# Side-chain choices for a minibinder against CcmA

The target is the cell shape determination protein CcmA from the Parcubacteria group, although this sequence may represent just one domain of it.

Target: MFKKEGGVDDVETIIGPSVQVEGDFVAAGDVIIEGMVSGTIKTEKNLKVGEGAKIFASVTAANALIAGEVQGNVKIKENLELTSTAKIFGDVKTKILTIVSGATLQGKCQAGEERKSKPEKISDSEKSKNKERVKEILDEIPGRVQ

Starting 78-residue minibinder: GRRVRRISRDVLRVDIRLSDGRILRQDIQRPRPSGPDRNRVPVYYRDEDGEPRGYRLRFNSYRDARAFWDAQARRINQ

The predicted pose of the binder on its target:
Amino acid sequence: MFKKEGGVDDVETIIGPSVQVEGDFVAAGDVIIEGMVSGTIKTEKNLKVGEGAKIFASVTAANALIAGEVQGNVKIKENLELTSTAKIFGDVKTKILTIVSGATLQGKCQAGEERKSKPEKISDSEKSKNKERVKEILDEIPGRVQ
Amino acid sequence: GRRVRRISRDVLRVDIRLSDGRILRQDIQRPRPSGPDRNRVPVYYRDEDGEPRGYRLRFNSYRDARAFWDAQARRINQ
């Protein structure tokens, strides 16, 4: 894995599986969490939560790939992907949400990317309801949500 | 980039240059060899509003906590 150099320094932070973080964790660049974090997690870049990781925290990131357990609210600026082992207990807000079959999400979800379709569309309130209903169903169905 | 300086016997200051040019300054505390916090490395910084914030890295042992701190200290000339 090659780290980019040349005027912008996005520091990668790796929290190993035997490490626990308590408090208001902040990072400038990409973060990989394989251990445990309690409190808050904030990065301006990408967050990866490993399969064995346990997060008891509010999470804020630009993009996230979650394979582990999160108990807390998750606010992602752009893309959130939940792998088949992901377990989220709390509310999620993101622009784009992808859920792989097998993932658990228990809480409210706001996926804010507006889909403007050329075909005739149901009302905005019905569109919002359909997204919430589809989300509940997707915990049981393989595939991705757009 | 990252710059590490020792500002006291017990504190390493790490300045990280963000992509927007701001500096994230984190003060990493030396783990103590005994007592209830021997496995922990506290880190202090100030948020965007200038308010004090912090977190603690907890390791399985003092040896691991000290190894982490020593690794940061080795970066002083890098």

The site centers on a target strand running roughly from V19 to A27, with A28 and E44 in nearby loops. The binder's fifth strand lies alongside it, with G54, R56 and R58 making backbone hydrogen bonds to target D24, E22 and Q20. All structures and binding effects here are computed estimates, and none has been tested experimentally. Each candidate is compared with the working design, meaning the best one so far.

## 1. R2V + Y45W

In the computational screen, R2V + Y45W is predicted to weaken binding greatly. Binder Y45, on strand 4, hydrogen-bonds to the backbone of target D24 and rests against V26, while R2 only grazes target D9. The variant cannot be placed reliably on the target. A bulkier ring might fit poorly here, but the effects of the two substitutions cannot be separated. Neither is kept.

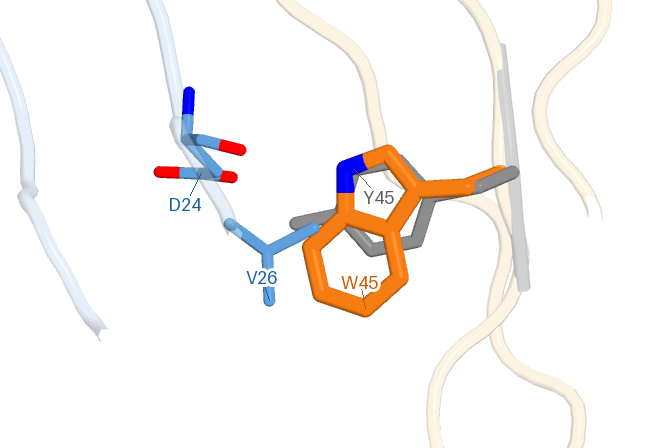
Y45W laid onto the earlier pose, with the old side chain in gray, the new one in orange, and target D24 and V26 in blue. Here and below, any dashes link polar atoms that lie close in one sampled model; the discussion ignores those that don't recur across predictions.

## 2. R58M

With R58M in place, the binder is predicted to outperform the working design. Methionine keeps both the backbone hydrogen bond and the packing against target Q20. The pose shifts, and binder E48 gains a salt bridge to target K42. An uncharged side chain may suit this spot better, though the shift could also contribute. R58M is carried forward.

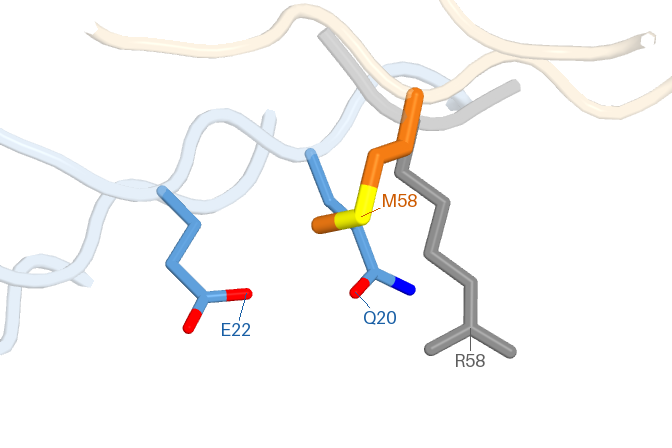
R58M beside target Q20 and E22.

## 3. Y55F + F59L

The Y55F + F59L variant is expected to be less able to bind the target. Phenylalanine at 55 still covers target V21, G23, D24 and F25, but leucine at loop position 59 hardly reaches V19, which the original ring lies against. Lost hydrophobic contact is a plausible cost, although the missing hydroxyl at 55 may matter too. Both substitutions are dropped.

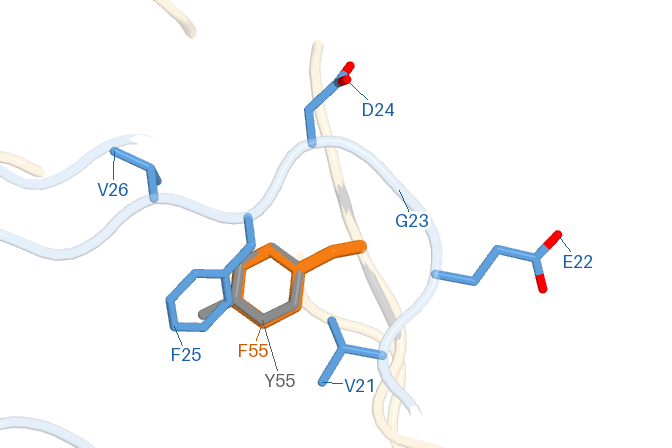
Y55F with the target stretch from V21 to V26.

## 4. Q26W

After Q26W, the binder is predicted to bind far more loosely. Binder Q26, on strand 3, hydrogen-bonds to the backbone of target V26. The variant has no dependable pose, so the likely explanation comes from chemistry: a large, rigid indole cannot easily stand in for a slender amide reaching toward a backbone. Q26 stays.

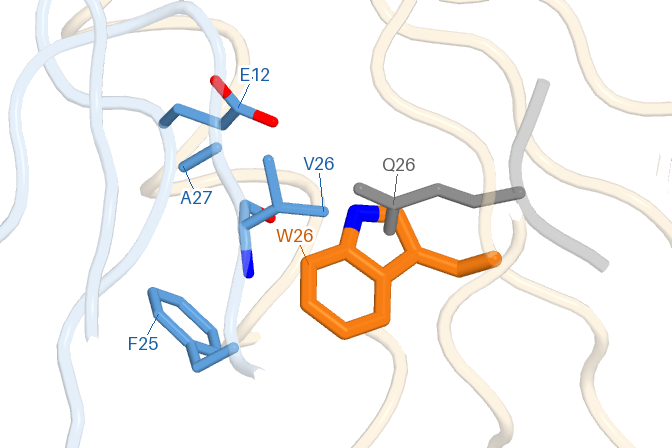
Q26W laid onto the earlier pose, near target E12, F25, V26 and A27.

## 5. L57V

The screen predicts that L57V weakens binding sharply. Binder L57 sits on the pairing strand against target V21, and with valine no convincing complex emerges. Valine generally favors strands, but it is one carbon smaller and may leave this hydrophobic contact underfilled. It is not adopted.

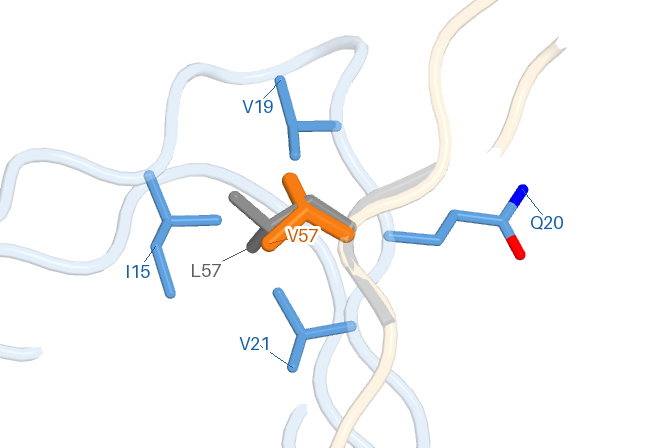
L57V near target I15, V19, Q20 and V21.

## 6. S19Q

With S19Q in place, the modeled binder falls far short of the working design. Binder S19, in a loop, hydrogen-bonds to target E44 through both its backbone and its side chain. Glutamine loses these bonds and merely brushes target K45 in a shifted pose. Serine's shortness probably lets its hydroxyl and backbone engage the same glutamate, and it is retained.

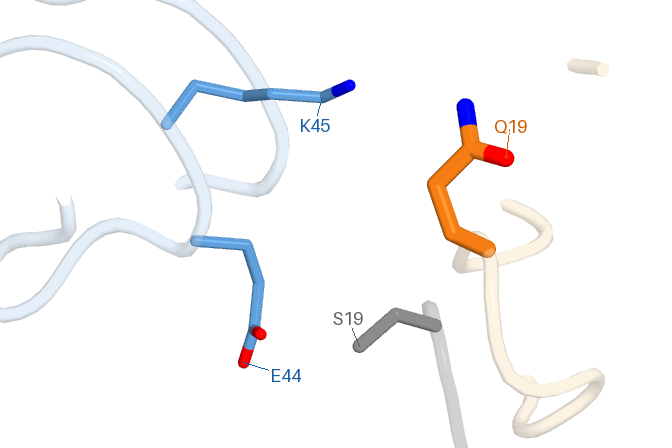
S19Q beside target E44 and K45.

## 7. L57I + M58I

The L57I + M58I variant is expected to be better able to bind the target. Binder I57 maintains the contact with target V21, while I58 keeps the backbone bond to Q20 and now packs against E22 as well as Q20. Isoleucine branches at its beta carbon, which may steady the pairing strand while supplying hydrophobic bulk. Neither substitution can be credited alone, and both enter the working design.

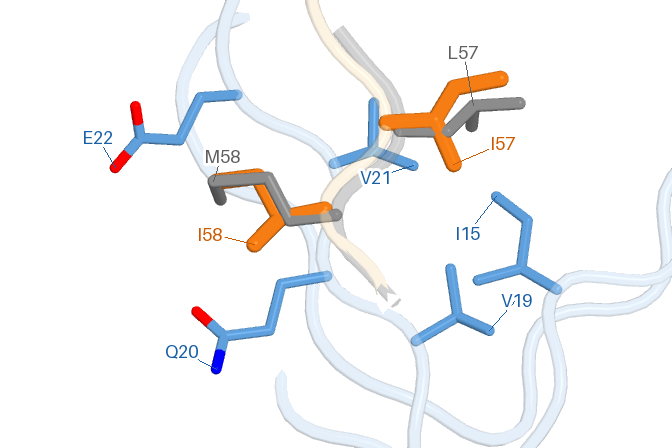
L57I + M58I with target I15 and V19 through E22.

## 8. I58L

After I58L, the binder is expected to bind much more loosely. Leucine shows the same backbone bond to target Q20 and the same packing against Q20 and E22, so the contacts do not explain the drop. Isoleucine's shape or stronger strand preference may be responsible. I58 stays.

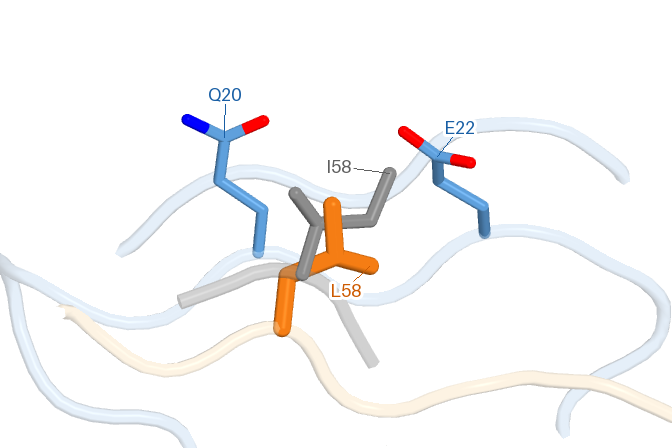
I58L beside target Q20 and E22.

## 9. I58R

In the screen, I58R is predicted to weaken binding severely. Restoring the starting arginine replaces a compact side chain lying across target Q20 and E22 with a long, charged one, and no reliable pose results. The nearby glutamate apparently does not make a positive charge worthwhile, consistent with candidate 2. Isoleucine is kept.

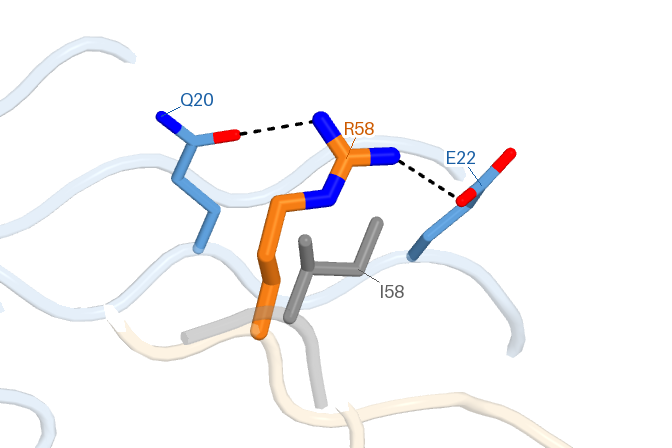
I58R beside target Q20 and E22.

## 10. Y55F

With Y55F alone in place, the binder is predicted to underperform the working design. Either ring covers target V21, G23, D24 and F25. This candidate isolates the hydroxyl and suggests that it helps, though the contacts do not reveal how. It also cautions against blaming candidate 3 entirely on F59L. Y55 remains.

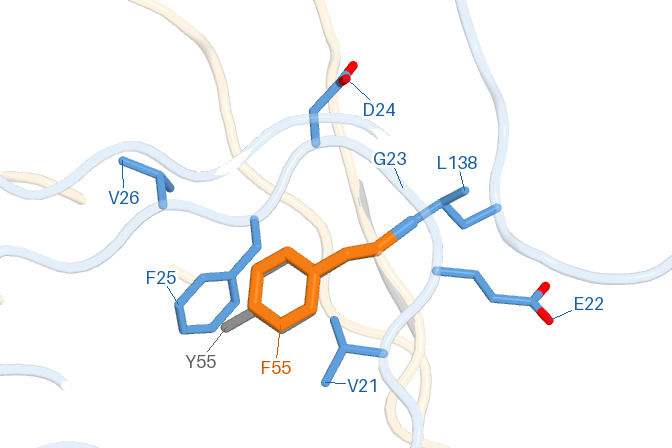
Y55F with the old binder laid onto the new pose, showing target V21 through V26 and L138.

## 11. Y45N + R53K

The Y45N + R53K variant is expected to be far less able to bind the target. Asparagine loses tyrosine's backbone bond to target D24 and its packing against V26, while either residue at 53 only skims D24. Binder R56 gains packing against target E22, but binder Q26 and E48 lose their bonds to V26 and K42. Removing the ring looks like the larger cost, although it is not tested alone. Neither substitution is kept.

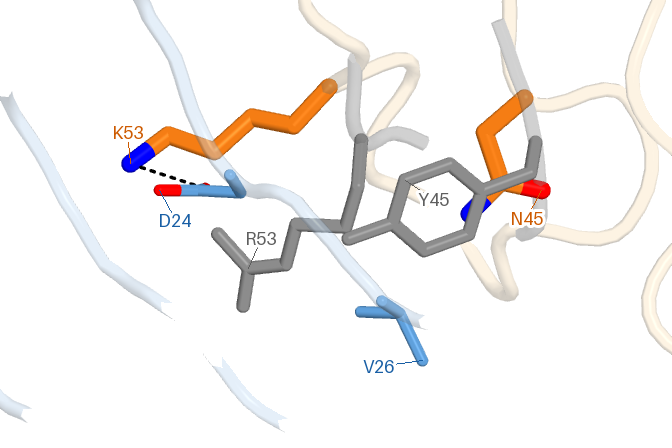
Y45N + R53K near target D24 and V26.

## 12. R22K

After R22K, the binder is predicted to bind about as before. Binder R22, on strand 3, forms a salt bridge with target E44 in the starting design but scarcely reaches it in the working design, and lysine makes no lasting contact. Elsewhere, binder R56 gains packing against target E22 and E48 loses its bridge to K42. A conservative swap at a marginal contact seems to cost little. R22 stays.

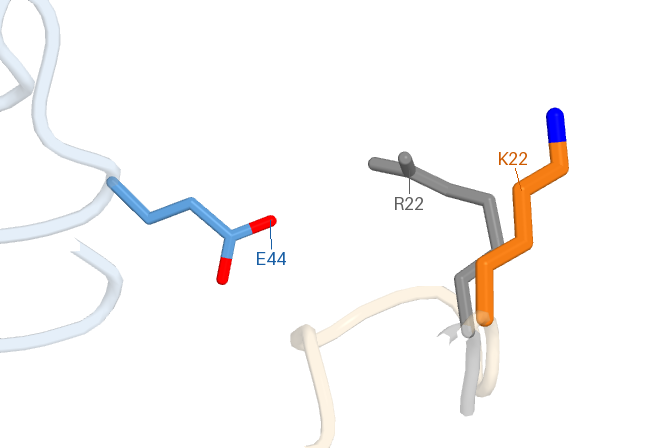
R22K near target E44.

## 13. I16E

The screen predicts that I16E strengthens binding. On binder strand 2, glutamate lies against target A28 just as isoleucine does, presumably through its methylene groups. Binder L24 also gains contact with target A27. No new salt bridge appears, so the benefit may come from a subtle improvement in neighboring packing. I16E is carried forward.

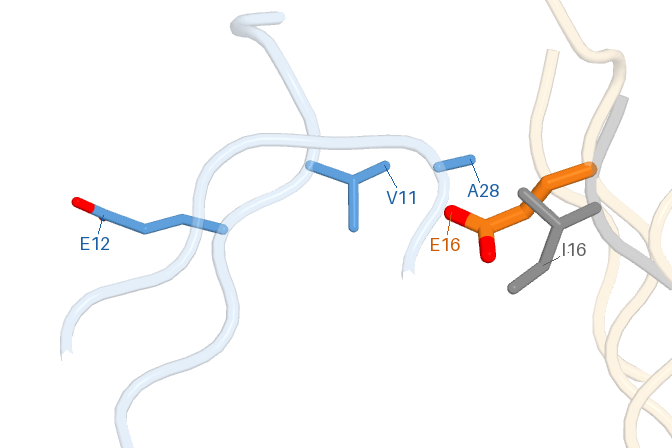
I16E with target V11, E12 and A28.

## 14. L24S

With L24S in place, the modeled binder underperforms the working design. Leucine on strand 3 covers target V26 and A27, whereas serine only grazes A28. Binder S19 also loses its hydrogen bonds to target E44, while R22 regains a salt bridge there. That bridge apparently cannot make up for the lost bonds and hydrophobic cover. L24 is retained.

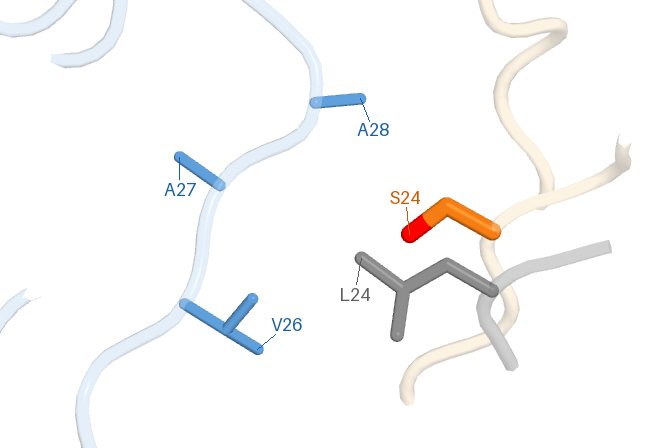
L24S beside target V26, A27 and A28.

## 15. E48R

The E48R variant is expected to be about as able to bind as the working design. Reversing the charge in this binder loop removes the salt bridge to target K42, the pose shifts, and arginine finds no stable partner. The bridge therefore looks dispensable, perhaps because water competes well for such charges. E48 stays.

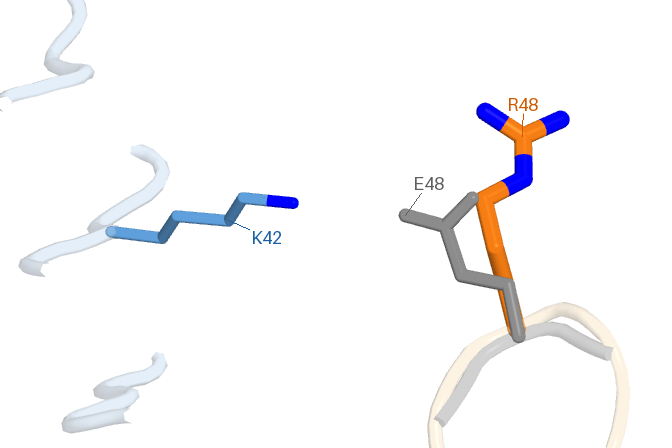
E48R near target K42.

## 16. I57W + F59S

After I57W + F59S, the binder is predicted to bind far more loosely. Binder I57 and F59 normally meet target V21 and V19, and the variant has no trustworthy pose. Tryptophan may crowd the first contact while serine leaves the second bare, but their shares are unknown. Both are discarded.

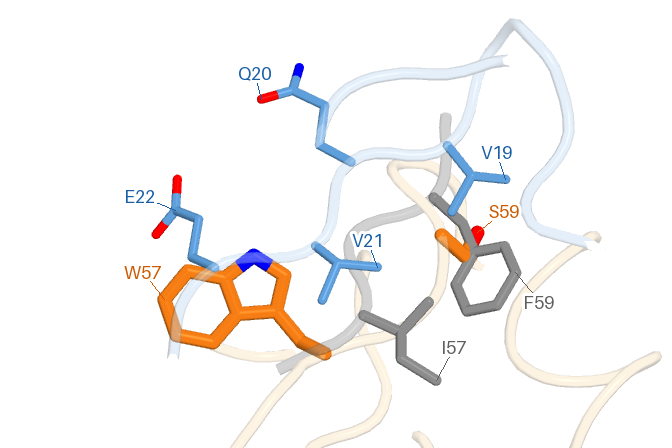
I57W + F59S laid onto the earlier pose, with target V19 through E22.

## 17. R2Q + Y45W

In the screen, R2Q + Y45W is predicted to leave binding essentially unchanged. Tryptophan preserves the bond to the target D24 backbone and the packing against D24 and V26, as suits an aromatic hydrogen-bond donor. On strand 1, glutamine gives up arginine's contact with target V11 and barely reaches E12, and binder E48 loses its salt bridge. Tryptophan is thus tolerated here, so candidate 1 may reflect R2V or the earlier sequence background. The working design is unchanged.

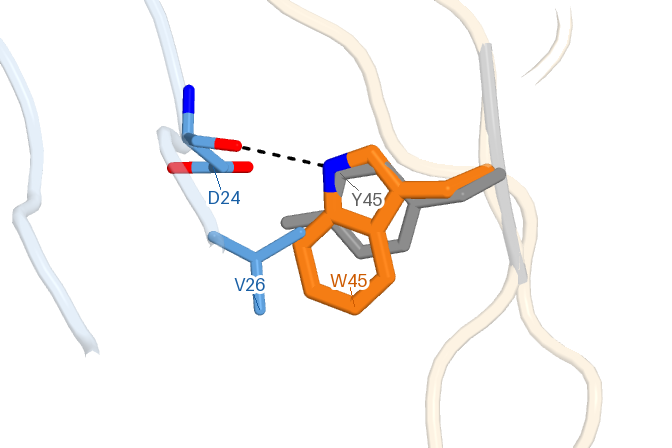
Y45W beside target D24 and V26.

## What this target wants from a binder

The best design carries I16E + L57I + R58I relative to the start. It is predicted to bind far better, and its interface is modeled with confidence.

Final design: GRRVRRISRDVLRVDERLSDGRILRQDIQRPRPSGPDRNRVPVYYRDEDGEPRGYRIIFNSYRDARAFWDAQARRINQ

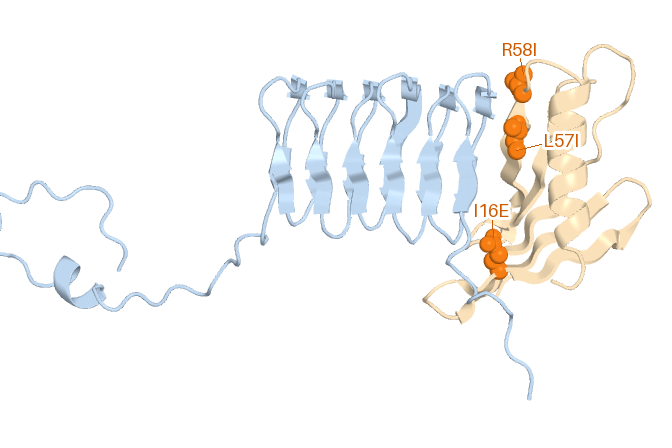
The final complex, with the target in pale blue, the binder in pale orange, and side chains that differ from the start as orange spheres.

The predictions favor a binder strand whose positions 54, 56 and 58 pair with the backbone of target D24, E22 and Q20. Along it, they favor tyrosine at 55 and isoleucines at 57 and 58, with F59 just beyond covering target V19. Valine at 57, leucine or arginine at 58, and phenylalanine at 55 all fare worse in the models, so even similar side chains are not safely interchangeable.

Around that strand, the models prefer an aromatic hydrogen-bond donor at binder 45, glutamine at 26 reaching the target backbone, leucine at 24 over target V26 and A27, a small serine at 19 against target E44, and glutamate at 16 beside target A28. They disfavor added bulk at 19 or 26 and a small polar residue at 24. Binder positions 22 and 48 appear more forgiving, suggesting that predicted binding depends more on close packing and well-placed hydrogen bonds than on those peripheral salt bridges.